Q: What is the target, and where does the binder sit on it?

A: It is a regulatory protein from Gammaproteobacteria, possibly a single domain of it. The binder, an antibody Fv, covers two helical stretches and their adjoining loops. All structures and outcomes here are computed, and none is measured.

Q: The target sequence is MENLKHIIDSLGAAKVADLCGLSVRAVYKWRTSNSLPRTEYTGETRYSEILSQALEGSVSAEEIRHFSKPIKSGSAIIA

The starting heavy chain (HC) and light chain (LC), each numbered sequentially, are VH: DVQLQESGPSLVKPSQTLSLTCSVTGDSKSSYFRSWIRKFPGNRLEYMGYVFGSKQISYNPSLKSRISITRDTSKNQYYLDLNSVTTEDTATYYCANLITFYWGQGTLVTVSA VL: DIVLTQSPATLSVTPGNSVSLSCRASQSIEKSLHWYQQKSHESPRLLIKYGSQLHSGIPSRFRGRGRGTRFRLSINSVETEDFGMYFCQQFRNMKATFGGGTKLEIK

Folding the sequences together gives this model.
Amino acid sequence: MENLKHIIDSLGAAKVADLCGLSVRAVYKWRTSNSLPRTEYTGETRYSEILSQALEGSVSAEEIRHFSKPIKSGSAIIA
Amino acid sequence: DVQLQESGPSLVKPSQTLSLTCSVTGDSKSSYFRSWIRKFPGNRLEYMGYVFGSKQISYNPSLKSRISITRDTSKNQYYLDLNSVTTEDTATYYCANLITFYWGQGTLVTVSA
Amino acid sequence: DIVLTQSPATLSVTPGNSVSLSCRASQSIEKSLHWYQQKSHESPRLLIKYGSQLHSGIPSRFRGRGRGTRFRLSINSVETEDFGMYFCQQFRNMKATFGGGTKLEIK
């Protein structure tokens, strides 16, 4: 499980939405963008910890935050 | 194989603090989520609250002036303190991870003079 | 808080017959309803998760269905080991509530 899209597909969007207290639509946006919201990186939310716990620790919260960080379009072009 | 084990005194006097420990063994990962649930005589279940991650704590509003849930990550232990108990706090107390559906075996605590 | 209402409170059945237990949520929880069995002096045993997913090791005579606010647990051909308490539970946003339970007892 090396990206957020795969994690959401493995757990199921409805399960993720339920645990996080979000709409399923919000979780689908995460899946589409392959990124967590900015609030995760300011410390306002702890969604990566919820996901890690649902995966029984097979991917750490820190790893999830790392590969789910939003990337600007310019950065993607440079890569 | 994850195991959750509650421990603590089985008898507590009114007005004292009920203190329980949940020890986690087996699947050696540090757990991020632990909750406490109690079952009253008459089979009613009540969610008491949780500790999650480094600082996230939430309590059932009906208990929030009396309850404290804490953890020691180095020992993989989780603690429940319930202050100023009365006989109405007599129950079987469980620790659980409701994200993964793991439950401890429960410990009966009787509050009696 | 999401209130879960279980019915009936008690259900008497002769082994071999089938039964259905009801759980109603005060607001939509989509499919996020879980069913437990609890016998005297035991911890809750997970039967069904997320409305209809049979938990590992649970006999196929248990079946969950429903979504939104109305859920049912069915037990086909009840066996003597099935008597005990049944609870529904939801866990939206890590705030659990439980139904009041249905006692399944021998007729």

What does HC Ser30→Thr + Phe33→Ile + Lys55→Arg do?

A: Phe33 rests against target Gln53, while the other two make no lasting contact. The variant is a better predicted binder and becomes the template, the design that later variants build on. Ile33 hydrogen-bonds to Gln53 through its backbone, perhaps because a smaller side chain allows a closer approach. HC Ser31 gains a hydrogen bond to target Glu49, and HC Tyr102 loses one to target Glu56. No single substitution can take the credit.

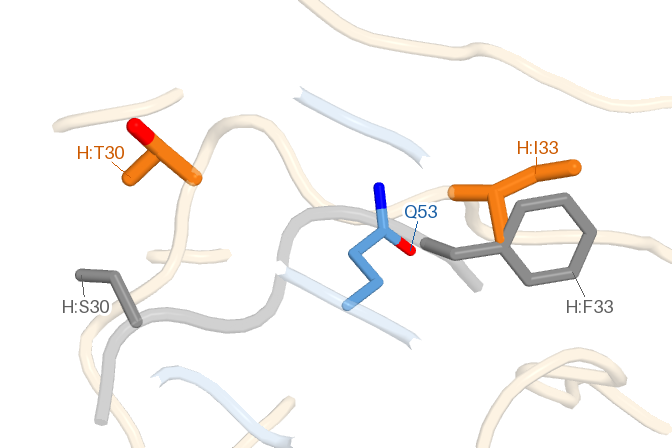
HC Phe33→Ile and Ser30→Thr near target Gln53, with old side chains gray, new ones orange and target residues blue. In every panel, a dashed line is a polar contact in that particular model; a bond that most other predictions lack is treated as absent in the text.

Q: What about HC Arg55→Ser + LC Arg92→Phe?

A: Arg55 has no stable contact, but Arg92 lies against target Gly21 and hydrogen-bonds to the backbone of target Leu22. The result is a large predicted loss, with no reliable pose. Phenylalanine's side chain cannot donate that bond, which may matter.

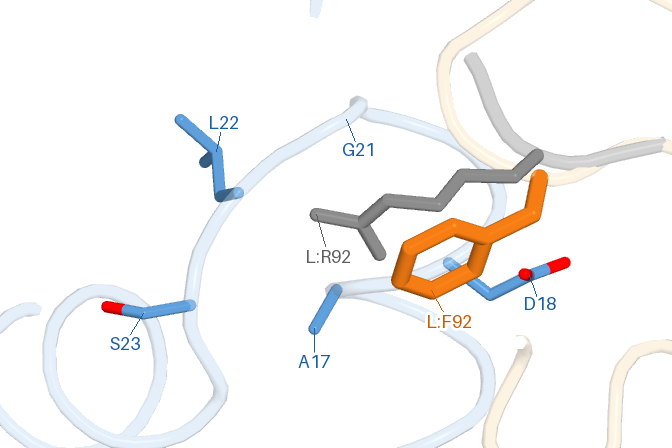
LC Arg92→Phe overlaid on the template pose, by target Gly21 and Leu22.

Q: And HC Arg34→Ile + Phe52→Gln?

A: Arg34 makes no lasting contact; Phe52 leans on target Arg46, Glu49 and Ile50. This brings a predicted gain, and both substitutions enter the template. Gln52 hydrogen-bonds to Glu49 and the Arg46 backbone, so an amide seems to suit this charged patch better than a ring. HC Ile33 now packs against Ile50 and Gln53, and LC Phe91 against target Leu19, though HC Ser31 loses its Glu49 bond. Ile34 could contribute indirectly.

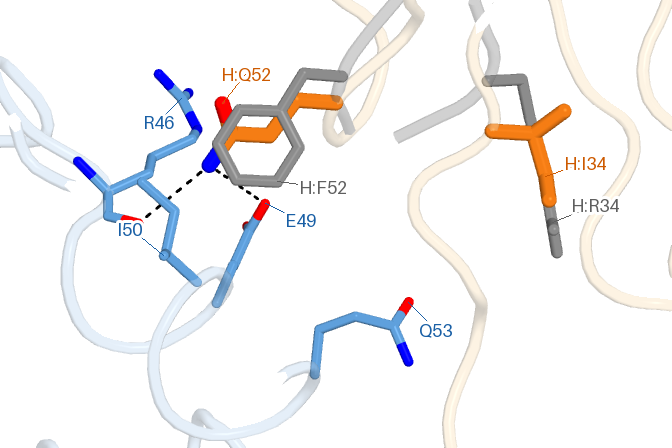
HC Phe52→Gln and Arg34→Ile, with target Arg46, Glu49, Ile50 and Gln53.

Q: How does LC Glu30→Ser + Lys95→Met fare?

A: Glu30 grazes target Ala14, and Lys95 has no stable contact. It is a poorer predicted binder. Neither new residue engages the target, and LC Phe91 loses its contact with Leu19. The contacts leave the cause unclear.

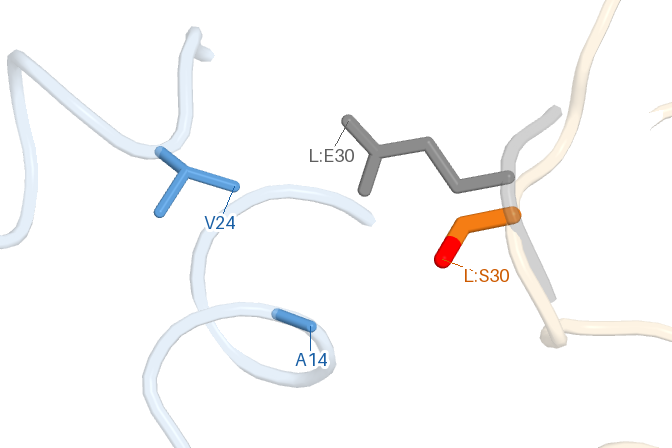
LC Glu30→Ser near target Ala14 and Val24.

Q: What happens with HC Gly53→Asn + HC Arg55→Gln + LC Arg92→Lys?

A: Gly53 brushes target Glu49, Arg55 sits near the like charge of target Arg46, and Arg92 holds the Gly21–Leu22 loop. The predicted loss is large, and the pose becomes uncertain. Lysine keeps the charge but may not reproduce arginine's hydrogen bonding; asparagine could also crowd the space at HC 53.

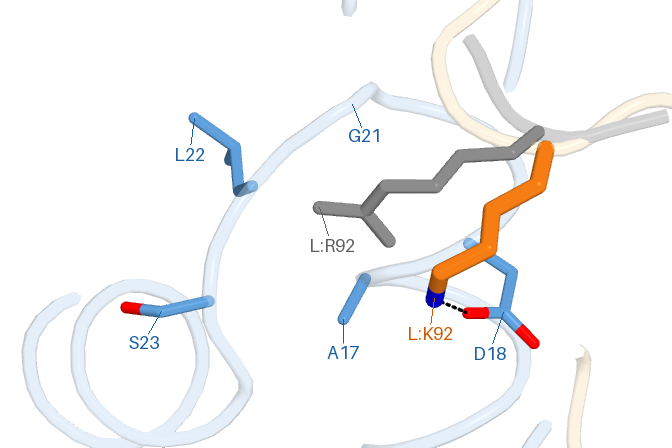
LC Arg92→Lys beside target Gly21 and Leu22.

Q: And LC Tyr50→His + Arg92→Gln?

A: Tyr50 lies against target Lys15, and Arg92 bonds to the Leu22 backbone. This is a much poorer predicted binder, without a dependable pose. Shorter, neutral glutamine may not reach the loop, while histidine offers Lys15 a smaller ring.

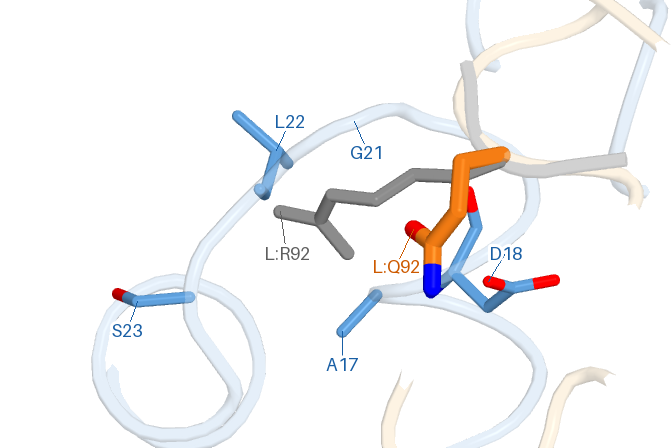
LC Arg92→Gln overlaid on the template pose, by target Gly21 and Leu22.

Q: What of HC Ser31→Lys + HC Asn97→Arg + LC Asn93→Asp?

A: Ser31 skims target Gln53, and Asn97 hydrogen-bonds to it. Asn93 touches target Gly21 and shares a backbone-to-backbone bond with target Asp18. A large predicted loss follows, with no clear placement. Two long cationic side chains may crowd Gln53, and Asp93 could repel Asp18.

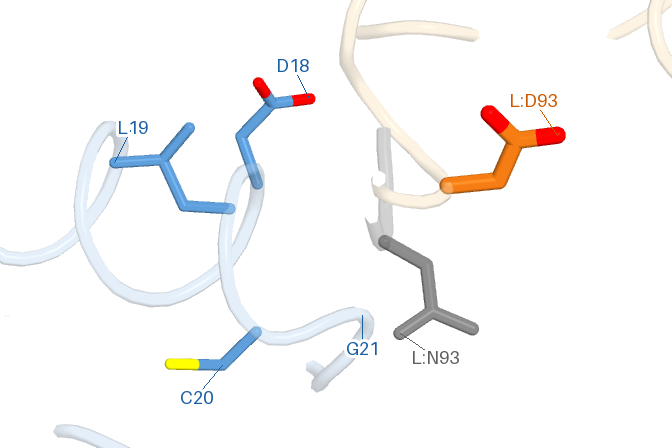
LC Asn93→Asp overlaid on the template pose, by target Asp18 and Gly21.

Q: How about HC Arg55→Ile + HC Ile99→Pro + LC Arg92→Lys?

A: Arg55 neighbors target Arg46, Arg92 grips the target loop, and Ile99 nestles among target Leu19, Ile50, Gln53 and Ala54. The variant is a far poorer predicted binder and finds no convincing pose. Proline probably fills that largely hydrophobic patch less well and constrains the HC loop, though losing either arginine could also matter.

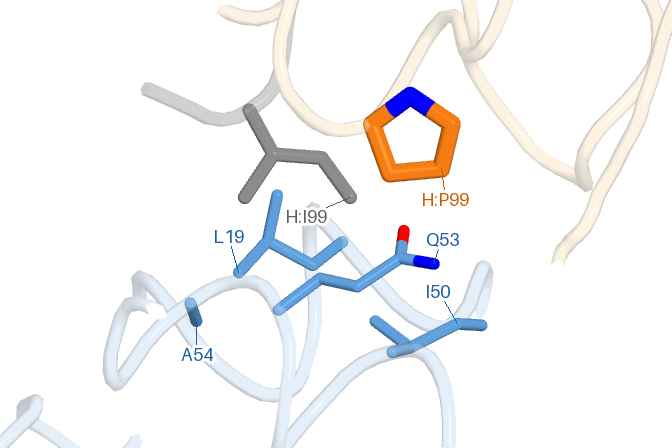
HC Ile99→Pro among target Leu19, Ile50, Gln53 and Ala54.

Q: What does HC Gln52→Leu + HC Asn97→Thr + LC Tyr50→Glu do?

A: Gln52 bonds to target Arg46 and Glu49, Asn97 bonds to Gln53, and Tyr50 contacts Lys15. There is a large predicted loss, and the binder shifts. Leu52 packs against Arg46, Glu49 and Ile50 without hydrogen bonds, Thr97 only grazes Gln53, and Glu50 makes no lasting contact. New backbone bonds from HC Ser54 and Arg55 to the target's Gly43–Glu44 stretch apparently cannot compensate.

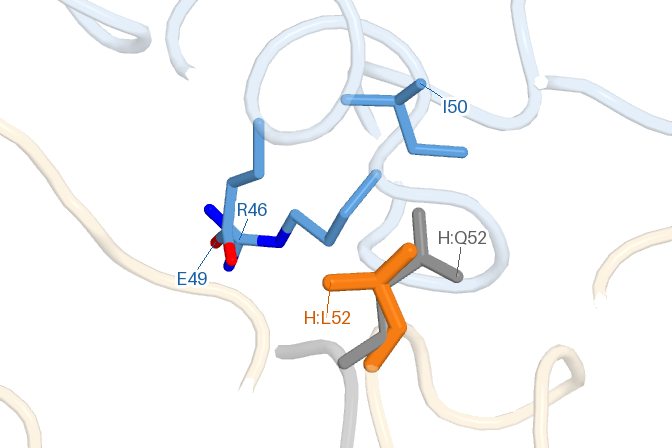
HC Gln52→Leu by target Arg46, Glu49 and Ile50, with the template overlaid on the new pose.

Q: And HC Ile33→Thr + HC Tyr102→Val + LC Ser32→Gly?

A: Ile33 contacts target Ile50 and Gln53, Tyr102 brushes Glu56, and Ser32 hydrogen-bonds to Asp18. The combination is a much poorer predicted binder. Thr33 and Gly32 only skim Gln53 and Asp18, respectively, and Val102 has no stable contact. Smaller side chains seem to loosen both chains' hold.

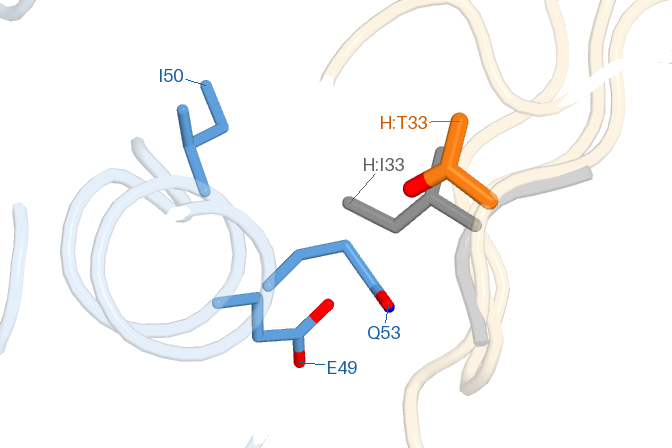
HC Ile33→Thr near target Glu49, Ile50 and Gln53.

Q: What about HC Ser31→Ile + HC Ile57→Thr + LC Ser32→Arg?

A: Ser31 grazes target Gln53, Ile57 has no lasting contact, and Ser32 bonds to Asp18. The predicted loss is large, with no trustworthy pose. Arginine complements Asp18 in charge but may be too bulky for serine's place.

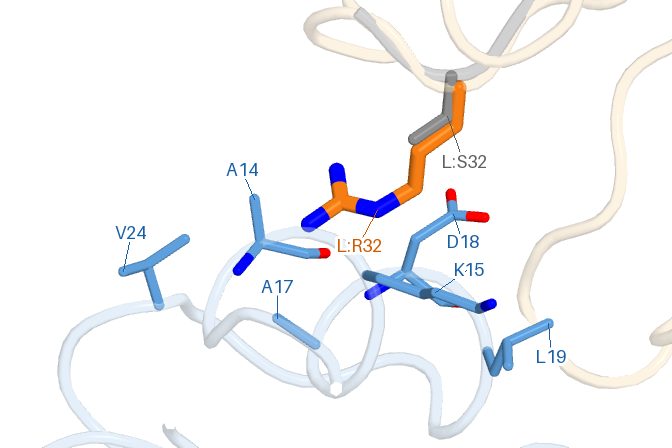
LC Ser32→Arg overlaid on the template pose, by target Lys15, Asp18 and Leu19.

Q: How does HC Thr30→Asn + HC Tyr32→Asn + LC Ser32→His fare?

A: Thr30 makes no stable contact, Tyr32 skims target Gln53, and LC Ser32 bonds to Asp18. It is a far poorer predicted binder whose placement is uncertain. Histidine may not fit where the small hydroxyl does, or the HC substitutions may reshape their loop.

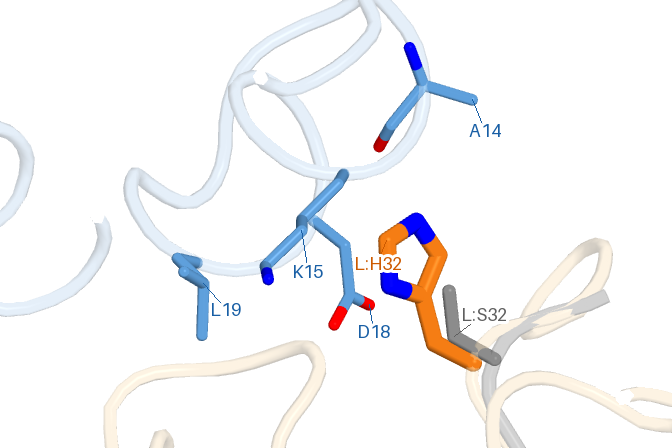
LC Ser32→His overlaid on the template pose, by target Lys15, Asp18 and Leu19.

Q: And HC Thr30→Arg + LC Asn93→Gly?

A: Thr30 has no lasting contact, while Asn93 touches target Gly21 and bonds to Asp18 by its backbone. Predicted binding is about unchanged, and the template stays. Arg30 brushes target Gly57 and Ser60. Gly93 keeps the backbone bond, suggesting that the asparagine side chain is dispensable, although the Gly21 contact goes, as does that of LC Phe91 with Leu19.

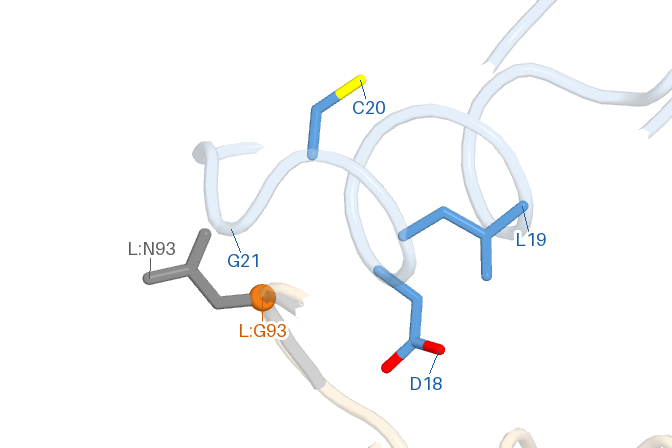
LC Asn93→Gly beside target Asp18 and Gly21.

Q: What happens with HC Gly53→Met + HC Thr100→Gly + LC Asn93→Asp?

A: Gly53 grazes target Glu49, Thr100 rests on Glu56, and Asn93 pairs with the Asp18 backbone. This gives a large predicted loss and no reliable pose. Since glycine is tolerated at LC 93, any harm there more likely comes from added negative charge. Bulk at HC 53 and removal of Thr100's side chain are also suspects.

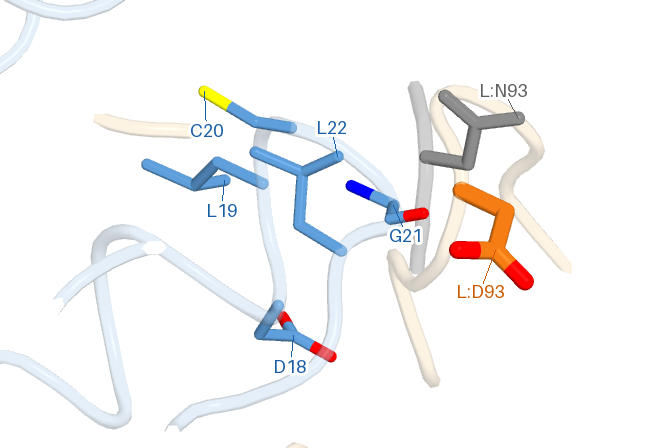
LC Asn93→Asp overlaid on the template pose, by target Asp18 and Gly21.

Q: What of HC Gly53→Leu + Asn97→Glu?

A: Gly53 skims target Glu49, and Asn97 bonds to target Gln53. The variant is a much poorer predicted binder and sits differently. Leu53 meets target Thr45, and Glu97 forms a salt bridge with Arg46. That new pairing apparently does not make up for leaving the original arrangement.

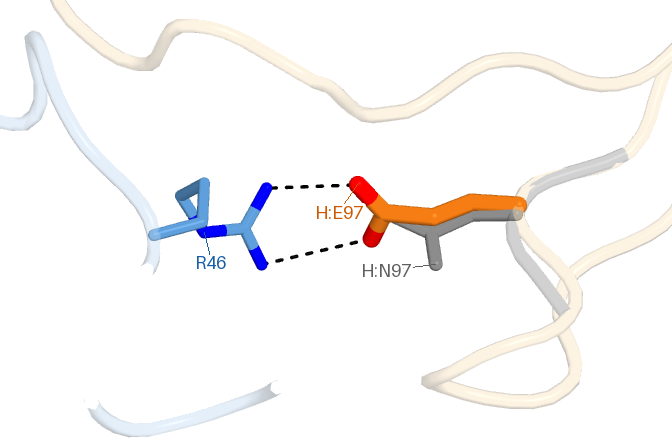
HC Asn97→Glu by target Arg46, with the template overlaid on the new pose.

Q: And HC Gln52→Asn + LC Ser32→Phe + LC Phe91→Leu?

A: Gln52 bonds to target Arg46 and Glu49, Ser32 bonds to Asp18, and Phe91 lies against Leu19. The outcome is a large predicted loss, with the pose in doubt. Asparagine may be too short for glutamine's bonds, Phe32 lacks the hydroxyl, and Leu91 may cover Leu19 less well.

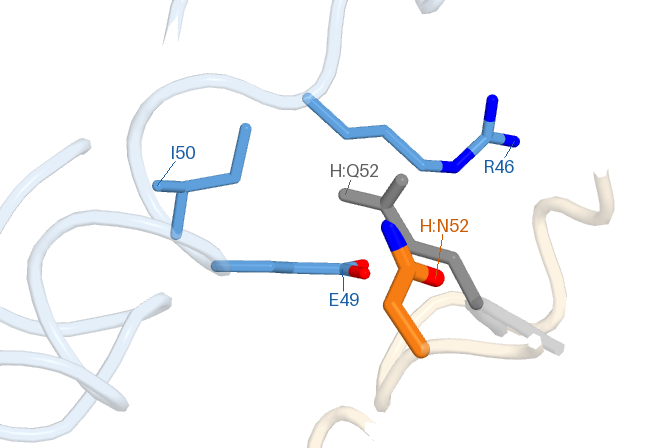
HC Gln52→Asn overlaid on the template pose, by target Arg46, Glu49 and Ile50.

Q: Which design is best overall?

A: The template carrying HC Ser30→Thr + Phe33→Ile + Arg34→Ile + Phe52→Gln + Lys55→Arg is a far better predicted binder than the start, with a confidently modelled interface. Its sequence is VH: DVQLQESGPSLVKPSQTLSLTCSVTGDSKTSYIISWIRKFPGNRLEYMGYVQGSRQISYNPSLKSRISITRDTSKNQYYLDLNSVTTEDTATYYCANLITFYWGQGTLVTVSA VL: DIVLTQSPATLSVTPGNSVSLSCRASQSIEKSLHWYQQKSHESPRLLIKYGSQLHSGIPSRFRGRGRGTRFRLSINSVETEDFGMYFCQQFRNMKATFGGGTKLEIK

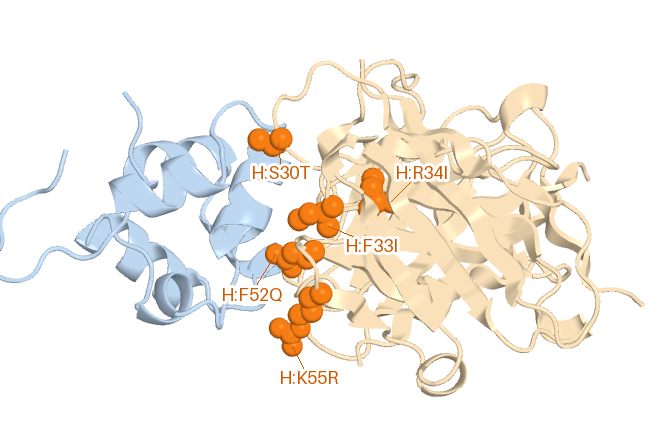
The final complex, target pale blue and binder pale orange, with side chains that differ from the start as orange spheres.

Q: What does this target want from a binder?

A: The predictions favor nonpolar packing surrounded by well-placed hydrogen bonds. HC Ile33 and Ile99 and LC Phe91 and Met94 cover the target patch around Leu19 and Ile50. On the polar side, they favor glutamine at HC 52 for target Arg46 and Glu49, asparagine at HC 97 for Gln53, serine at LC 32 for Asp18, and arginine at LC 92 for the Leu22 backbone. LC Tyr50 and HC Thr100 add packing against target Lys15 and Glu56, while LC 93 seems to act mainly through its backbone.

They disfavor enlarging HC Gly53 or LC Ser32, aspartate at LC 93, proline at HC 99, and replacing LC Arg92, even with lysine. Every substitution comes in combination with others, so each of these preferences remains an inference.